The binder covers a mostly helical surface of a bacterial metal-sensitive transcriptional regulator, where hydrophobic side chains lie among charged and polar ones. It is a minibinder of 91 residues.

Target sequence: MAAGRTATTARRSSVAGHHRHSHHSPEVKQALEKRLNRIEGQVRGVRGLIDKDTYCDDVLNQIASIQAALSGVATLLLENHVQTCVAERLQAGDSAVIPELMKTVNRLMK

Starting binder sequence: SKQKYLDALDEILEGFKDDPEAFADLKRIVEMVKSGKASPQEVKAELDAANEKYKKNPRHLIRIWAMMLEVQQHFGPENVHFELHIDENDN

Structure prediction before any mutation:
């Protein structure tokens, strides 16, 4: 609470430059939300499988399915980011955007 | 600057190193750009072909799009323009 309570606190927390905003079409945002809702259900499903003492390999297969679904979310988000934010920053002369993007892709899409 | 542009192309190219076929394809394009002898339209044609070839591989496609945007910025959108299309079906 105190860290985000005042404009002074918010000003200090902005040193990392994390005030940037995403630009999603309504269609992309809806697709992301739909996928995330399904993933929430899949996670609750895994919890139920554990409660039932489901064979570990079967639970792990469900976890792998969740991981694949999250990768799909990351892919869609990155594609939209390239189309919008990356393109805009490049056009504005921000030469750092490509190294930043490559670092993100390397982290998420090995 | 031109050096930052070429450095960005090299950094993007490094992302393909674990796929020898893709690396060879994209390295050829980067070398074409560095030679200074290729027209904007020749570079566009090669990148469009790469986009089509790797359109089912999101890892490669995103890197190809980054390269397309760098090329577009370098030559100017009036000389080279790339249309990036997100396929939302089942992805």
């Amino acid at each position: 609470m105190a860290a985000g309570r005042t404009a002074t606190t918010a000003r200090r927390s902005s040193v990392a430059g994390h005030h940037r905003h995403s630009h999603h079409s309504p269609e992309v945002k809806q697709a992301l939300e739909k996928r995330l809702n399904r993933i929430e259900g899949q996670v609750r499903g895994v919890r139920g499988l554990i409660d039932k003492d489901t064979y570990c390999d079967d639970v792990l297969n469900q976890i792998a399915s969740i991981q694949a679904a999250l990768s799909g979310v990351a892919t869609l988000l990155l594609e939209n980011h390239v189309q919008t934010c990356v393109a805009e920053r490049l056009q504005a002369g921000d030469s750092a955007v490509i190294p930043e993007l490559m670092k993100t892709v390397n982290r998420l899409m090995k | 600057s031109k050096q930052k542009y070429l450095d960005a192309l090299d950094e993007i190219l490094e992302g393909f190193k674990d796929d020898p076929e893709a690396f060879a394809d994209l390295k050829r394009i980067v070398e074409m750009v560095k030679s200074g002898k290729a027209s904007p339209q020749e570079v566009k044609a090669e990148l469009d072909a790469a986009n089509e070839k790797y359109k089912k591989n999101p890892r490669h496609l995103i890197r190809i799009w980054a390269m397309m945007l760098e090329v577009q910025q370098h030559f100017g959108p009036e000389n080279v323009h790339f249309e990036l299309h997100i396929d939302e079906n089942d992805n």

Binder helix 1 lies against target I98, P99 and M102, while helix 4 crosses a surface that includes target L78, E79, V82 and M109. The binder's closing loop runs past target Q83 and N80 to R35. All structures here are modelled, and every effect on binding is a prediction rather than a measurement. Each variant is made from the running best, initially the starting binder.

Categorise A66I: is it affinity-enhancing, affinity-reducing, or affinity-neutral?

Prediction: Affinity-reducing. Binder A66, on helix 4, only grazes target I98, L101 and M102. With isoleucine there, the binder has no reliable placement, which suggests that the gap is too tight for a larger, branched side chain. Alanine stays.

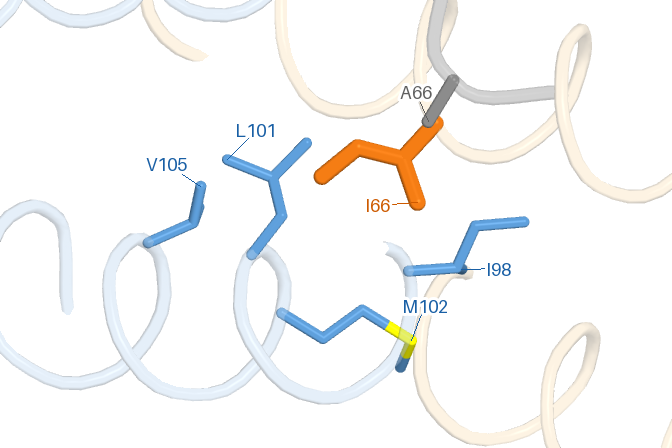
A66I, with the old side chain in gray, the new one in orange, and target I98, L101, M102 and V105 in blue. Each close-up shows one of several predicted models, with close polar atoms joined by dashes; the description keeps to bonds found in a majority of the models.

Where does the L84Y variant land relative to the running best?

Prediction: Far below it. In the binder's loop, L84 rests against target Q83 and hydrogen-bonds to it through the backbone. The tyrosine variant yields no trustworthy complex; its bulky ring may push that backbone out of position. Leucine is retained.

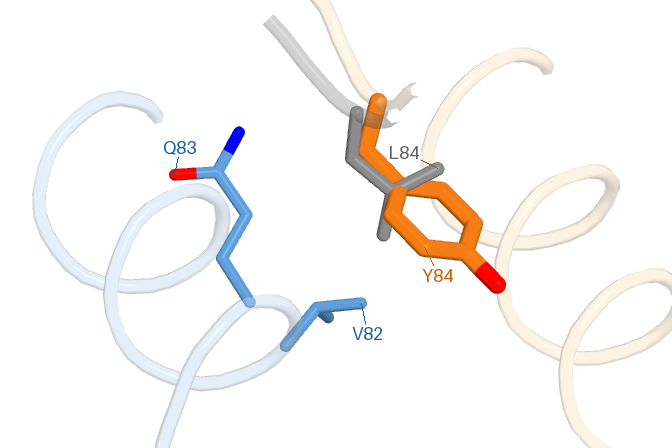
L84Y beside target V82 and Q83.

Is the E11T variant best classified as affinity-enhancing, affinity-reducing, or neutral toward the target?

Prediction: Neutral. Binder E11, on helix 1, leans on target P99 and M102, which the shorter threonine only brushes. Glutamate's full reach therefore seems dispensable, but the substitution is not adopted here.

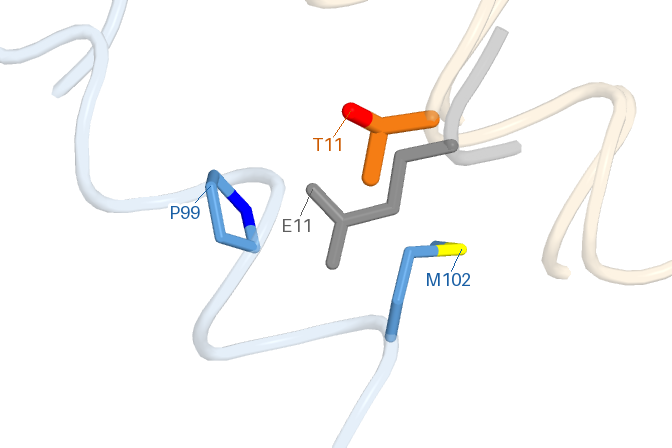
E11T beside target P99 and M102.

Assuming the L84F variant were built, would it beat the running best at binding the target?

Prediction: Probably not; it would fall short. Leucine's hold on target Q83 gives way to an uncertain binding arrangement. Phenylalanine lacks tyrosine's hydroxyl, so the aromatic ring itself is probably part of the difficulty. L84 stays.

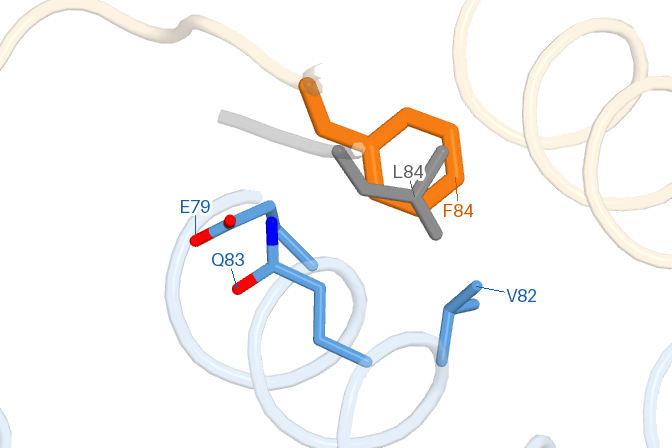
L84F near target E79, V82 and Q83.

Categorise I86V: does it enhance affinity, reduce it, or leave it unchanged?

Prediction: Strongly affinity-reducing. Binder I86 seats the loop against target E79, N80 and Q83. Valine is only one carbon smaller, yet the variant cannot be placed with confidence. Lost packing may matter in this loop, though the contacts do not explain so large a drop. Isoleucine remains.

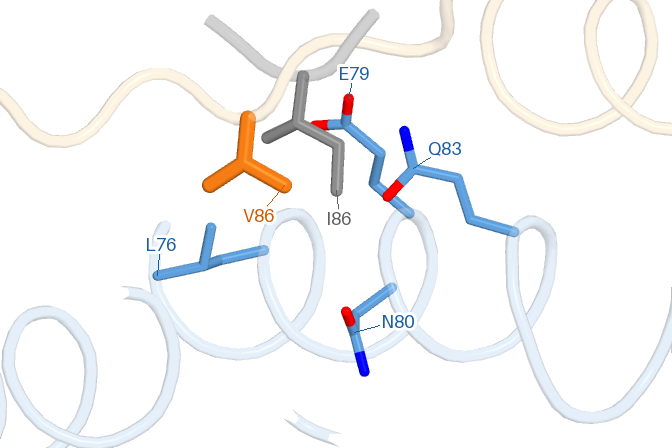
I86V among target L76, E79, N80 and Q83.

Where does the W65F variant stand against the running best?

Prediction: Below it. Binder W65, on helix 4, covers target E79 and V82, whereas the phenylalanine variant finds no well-defined position. The smaller ring plausibly fails to span the same surface, and tryptophan is kept.

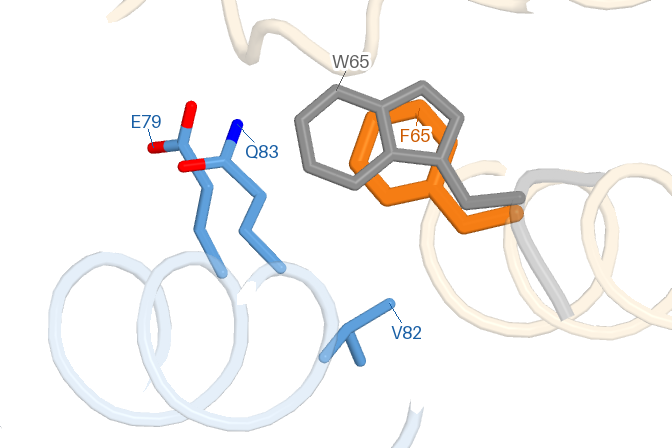
W65F near target E79, V82 and Q83.

How would you classify E11N: affinity-enhancing, affinity-reducing, or neutral?

Prediction: Affinity-reducing. The complex becomes uncertain, so E11 stays. Because threonine is tolerated, shortening alone is an unlikely cause. Asparagine's polar amide may suit the nonpolar target P99 and M102 less well than glutamate's methylene groups or threonine's methyl.

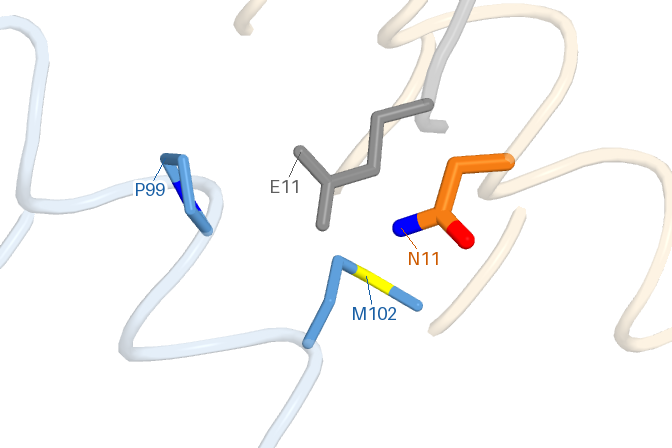
E11N beside target P99 and M102.

If the E11R variant were built, would it outdo the running best at binding?

Prediction: Probably not; it would fall far short. No dependable complex emerges to replace glutamate's packing on target P99 and M102. Arginine adds bulk and reverses the charge, and either could be responsible. The substitution is dropped.

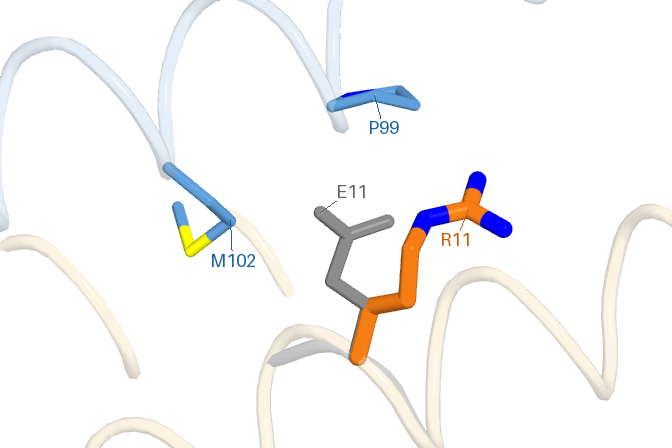
E11R laid onto the earlier design's pose, with target P99 and M102.

Categorise E88L: is it affinity-enhancing, affinity-reducing, or affinity-neutral?

Prediction: Strongly affinity-enhancing. Binder E88, in the loop, offers only a backbone hydrogen bond to target R35. Leucine keeps that bond and also settles against target E27, V28 and L76. A hydrophobic side chain suits the valine and leucine there, and probably anchors the far end of the loop. This variant becomes the running best.

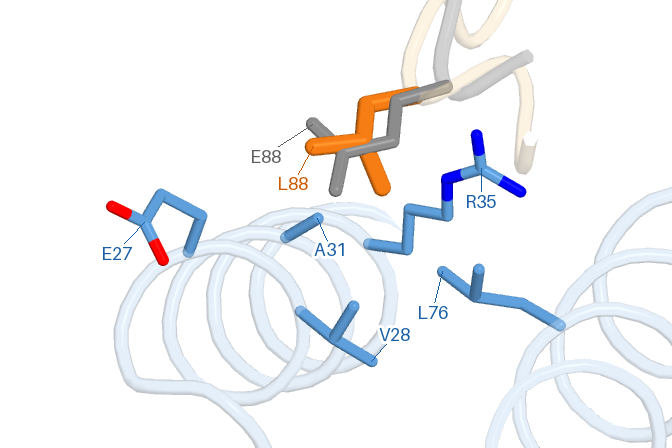
E88L among target E27, V28, A31, R35 and L76.

Where does the E11V variant land relative to the running best?

Prediction: On par. Binder E11 now rests on target P99, while valine makes only glancing contact with target I98, P99 and M102. Like the similarly shaped threonine, it seems to fit without adding much. E11 is retained.

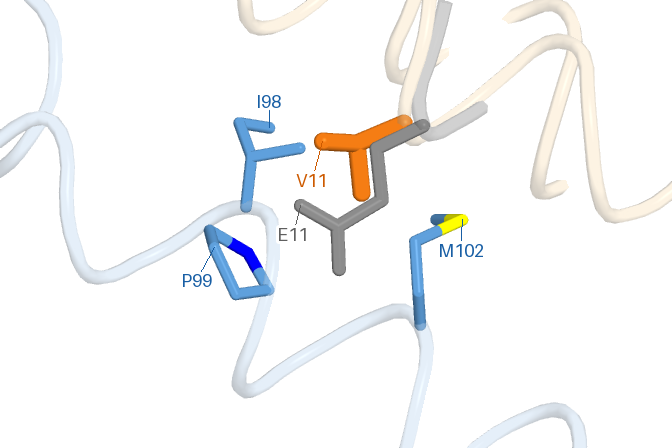
E11V beside target I98, P99 and M102.

Should the I86S variant be classed as affinity-enhancing, affinity-reducing, or neutral?

Prediction: Affinity-reducing. Serine trades isoleucine's packing on target E79, N80 and Q83 for a hydrogen bond to E79. Binder W65 picks up target Q83 and binder L88 reaches target T75, but L88 leaves target E27 and V28, and binder L69 leaves target V82. The loop's anchor appears to slip, and I86 stays.

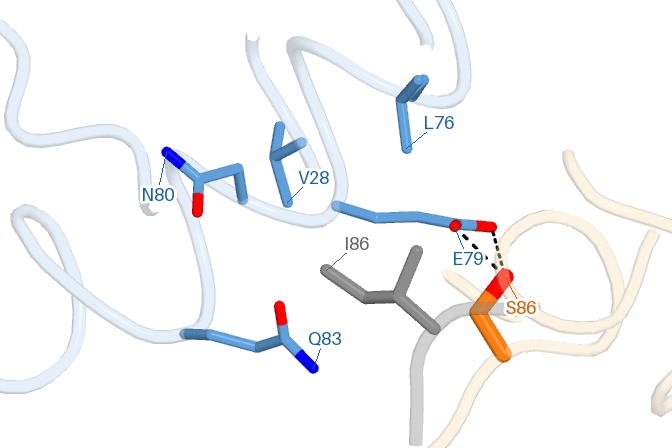
I86S with target V28, L76, E79, N80 and Q83.

Assuming the I62Y variant were built, would it bind better than the running best?

Prediction: Probably not; it would trail by a wide margin. Binder I62, on helix 4, nestles among target L78, E79 and M109. Tyrosine leaves the complex unresolved, perhaps because its long, rigid ring crowds this largely nonpolar site. Isoleucine is kept.

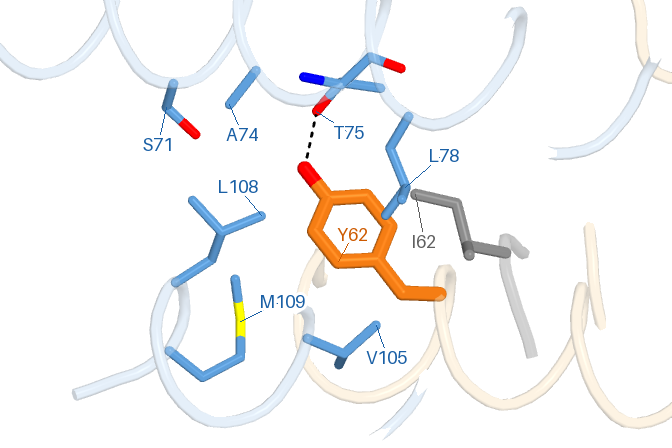
I62Y with target T75, L78, V105, L108 and M109 among its neighbours.

Which category fits I86H: affinity-enhancing, affinity-reducing, or affinity-neutral?

Prediction: Affinity-reducing. Histidine touches and hydrogen-bonds to target E79 but gives up N80 and Q83. Binder K4 gains target S95, and binder W65 gains Q83. As with serine, however, binder L88 loses target E27 and V28, and binder L69 loses target V82. The polar bond apparently does not repay the disturbed packing, so I86 remains.

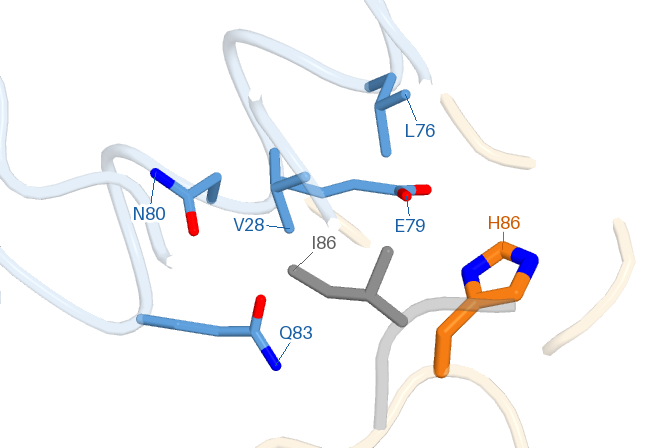
I86H with target V28, L76, E79, N80 and Q83.

Where does the E70V variant sit relative to the running best?

Prediction: Above it. On helix 4, valine keeps glutamate's contact with target I98 and adds target L90, plausibly sparing the cost of holding a charge beside hydrophobic residues. Binder K4 also meets target S95 and hydrogen-bonds to the backbone of target G93, while binder Q73 lies against target Q91. E70V joins E88L in the running best.

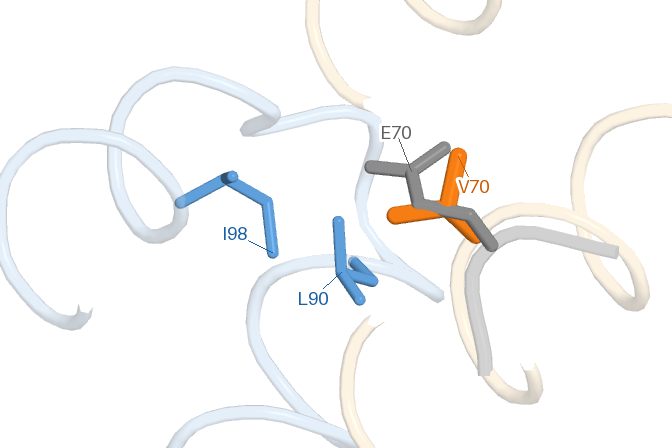
E70V beside target L90 and I98.

Is the variant combining E11T, L61K and R63E affinity-enhancing, affinity-reducing, or neutral toward the target?

Prediction: Affinity-enhancing. Binder T11 contacts target I98, P99 and M102, where glutamate reached only P99. On helix 4, K61 turns leucine's faint contact with target E79 into a salt bridge. Binder E63 stays against target M102 but loses arginine's hydrogen bond to target N106. Binder R59 now bonds to N106 and touches target V105, binder K4 rests on target G93, and binder I12 loses M102.

The salt bridge is an appealing explanation, especially as E11T alone was neutral earlier, but no single substitution can be given the credit. All three are carried forward.

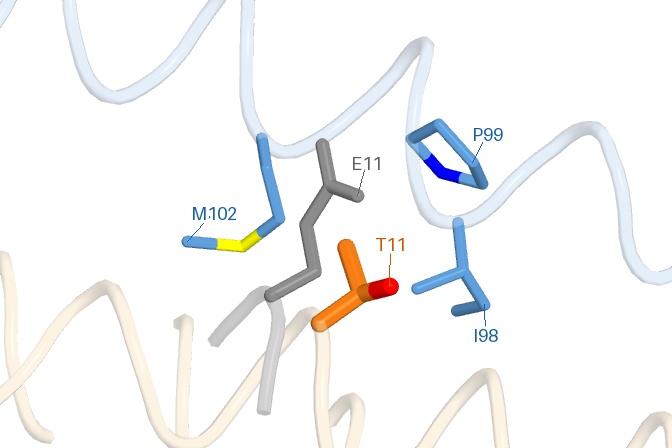
E11T in the combined variant, beside target I98, P99 and M102.

Were the L69V variant built, would it beat the running best at binding the target?

Prediction: Probably not; they would be even. On helix 4, valine keeps leucine's contact with target V82 and exchanges target A87 for L90. Binder Y5 gains a hydrogen bond to the backbone of L90, and the backbone of binder N89 gains one to target R35, but binder W65 loses V82. The changes seem to cancel, and L69 stays.

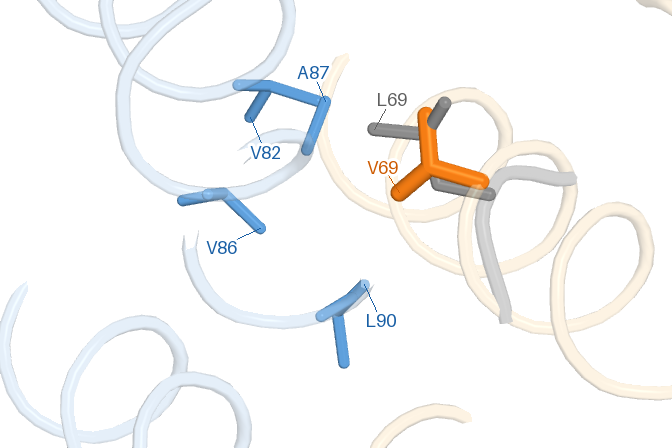
L69V near target V82, V86, A87 and L90.

Categorise A8V, I62A and L84Y together: are they affinity-enhancing, affinity-reducing, or affinity-neutral?

Prediction: Affinity-reducing. On helix 1, V8 adds target S95 to alanine's contact with I98, and binder L69 gains target L90. However, binder A62 keeps only target L78, losing E79 and M109, and binder Y84 touches target Q83 without leucine's backbone hydrogen bond. Either loss could contribute, and L84Y fared poorly alone, but the effects cannot be separated here. None is kept.

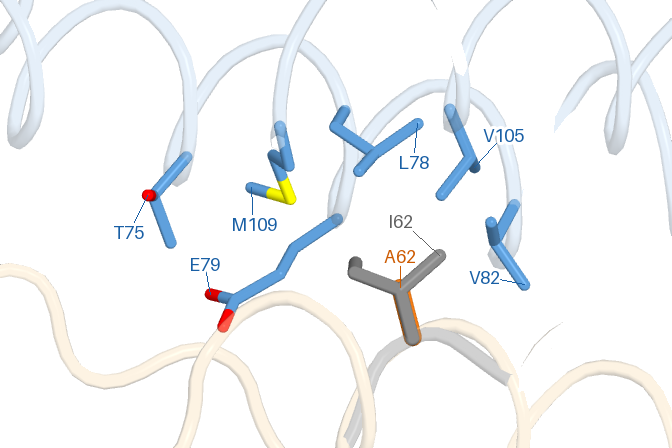
I62A in the combined variant, with target T75, L78, E79, V82, V105 and M109.

Where does the N91I variant land relative to the running best?

Prediction: On par. Binder N91 has no persistent contact with the target, whereas isoleucine lies against target R35 and G72. The added contact brings no clear benefit, possibly because a mobile chain end is costly to pin down. Asparagine remains.

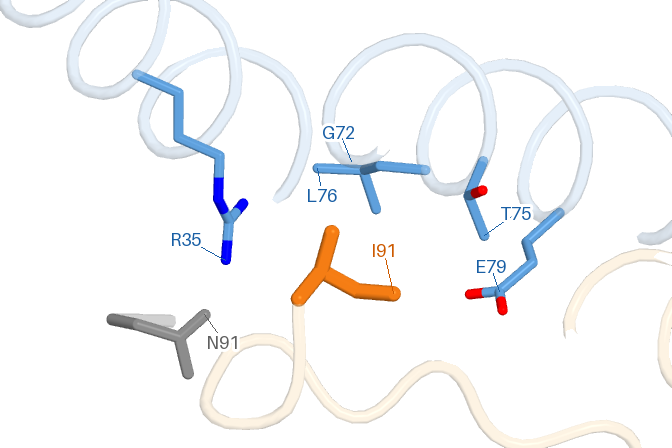
N91I with the old binder laid onto the new pose, near target R35, G72, T75, L76 and E79.

Made in the present running best, is I86S affinity-enhancing, affinity-reducing, or neutral?

Prediction: Neutral. Serine again gives up packing on target E79, N80 and Q83, but now hydrogen-bonds to both E79 and Q83. Binder W65 and L84 gain contact with Q83, and the backbone of binder N89 bonds to target R35. This time binder L88 keeps its contacts, which may be why a previously harmful substitution is tolerated. I86 is retained.

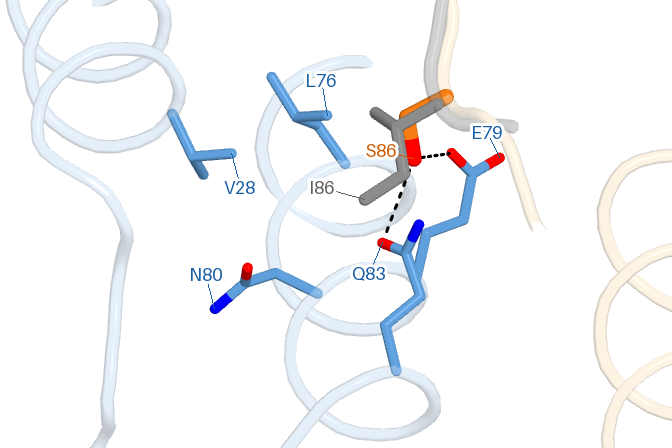
I86S near target V28, L76, E79, N80 and Q83.

The best design overall carries E11T, L61K, R63E, E70V and E88L. It is predicted to bind far better than the start, and its interface is modelled with confidence.

Final binder sequence: SKQKYLDALDTILEGFKDDPEAFADLKRIVEMVKSGKASPQEVKAELDAANEKYKKNPRHKIEIWAMMLVVQQHFGPENVHFELHIDLNDN

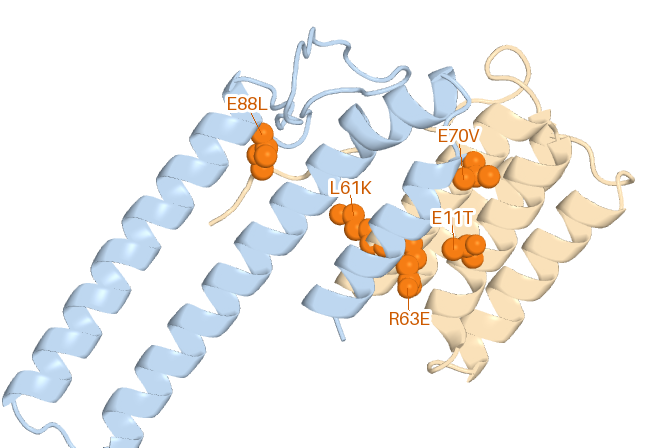
The whole final complex, with the target in pale blue, the binder in pale orange, and side chains that differ from the start as orange spheres.

Against this target, the predictions favor aliphatic side chains over glutamate at two hydrophobic patches: leucine at binder position 88, against target V28 and L76, and valine at position 70, against target L90 and I98. Along binder helix 4 they favor I62, the broad ring of W65 and a small A66, with leucine or valine at 69. Binder K61, paired with target E79, is favored as part of a set with T11 and E63. In the binder's loop, L84 holds its backbone to target Q83, I86 is the most dependable choice across backgrounds, and D90 pairs with target R35 and R38 in the final model, although it is never varied.

The predictions disfavor aromatic rings at binder position 84, tyrosine at 62, phenylalanine at 65, isoleucine at 66, and asparagine or arginine at 11. At 86, valine and histidine both lose ground, and serine breaks even only in the design where the neighbouring packing holds.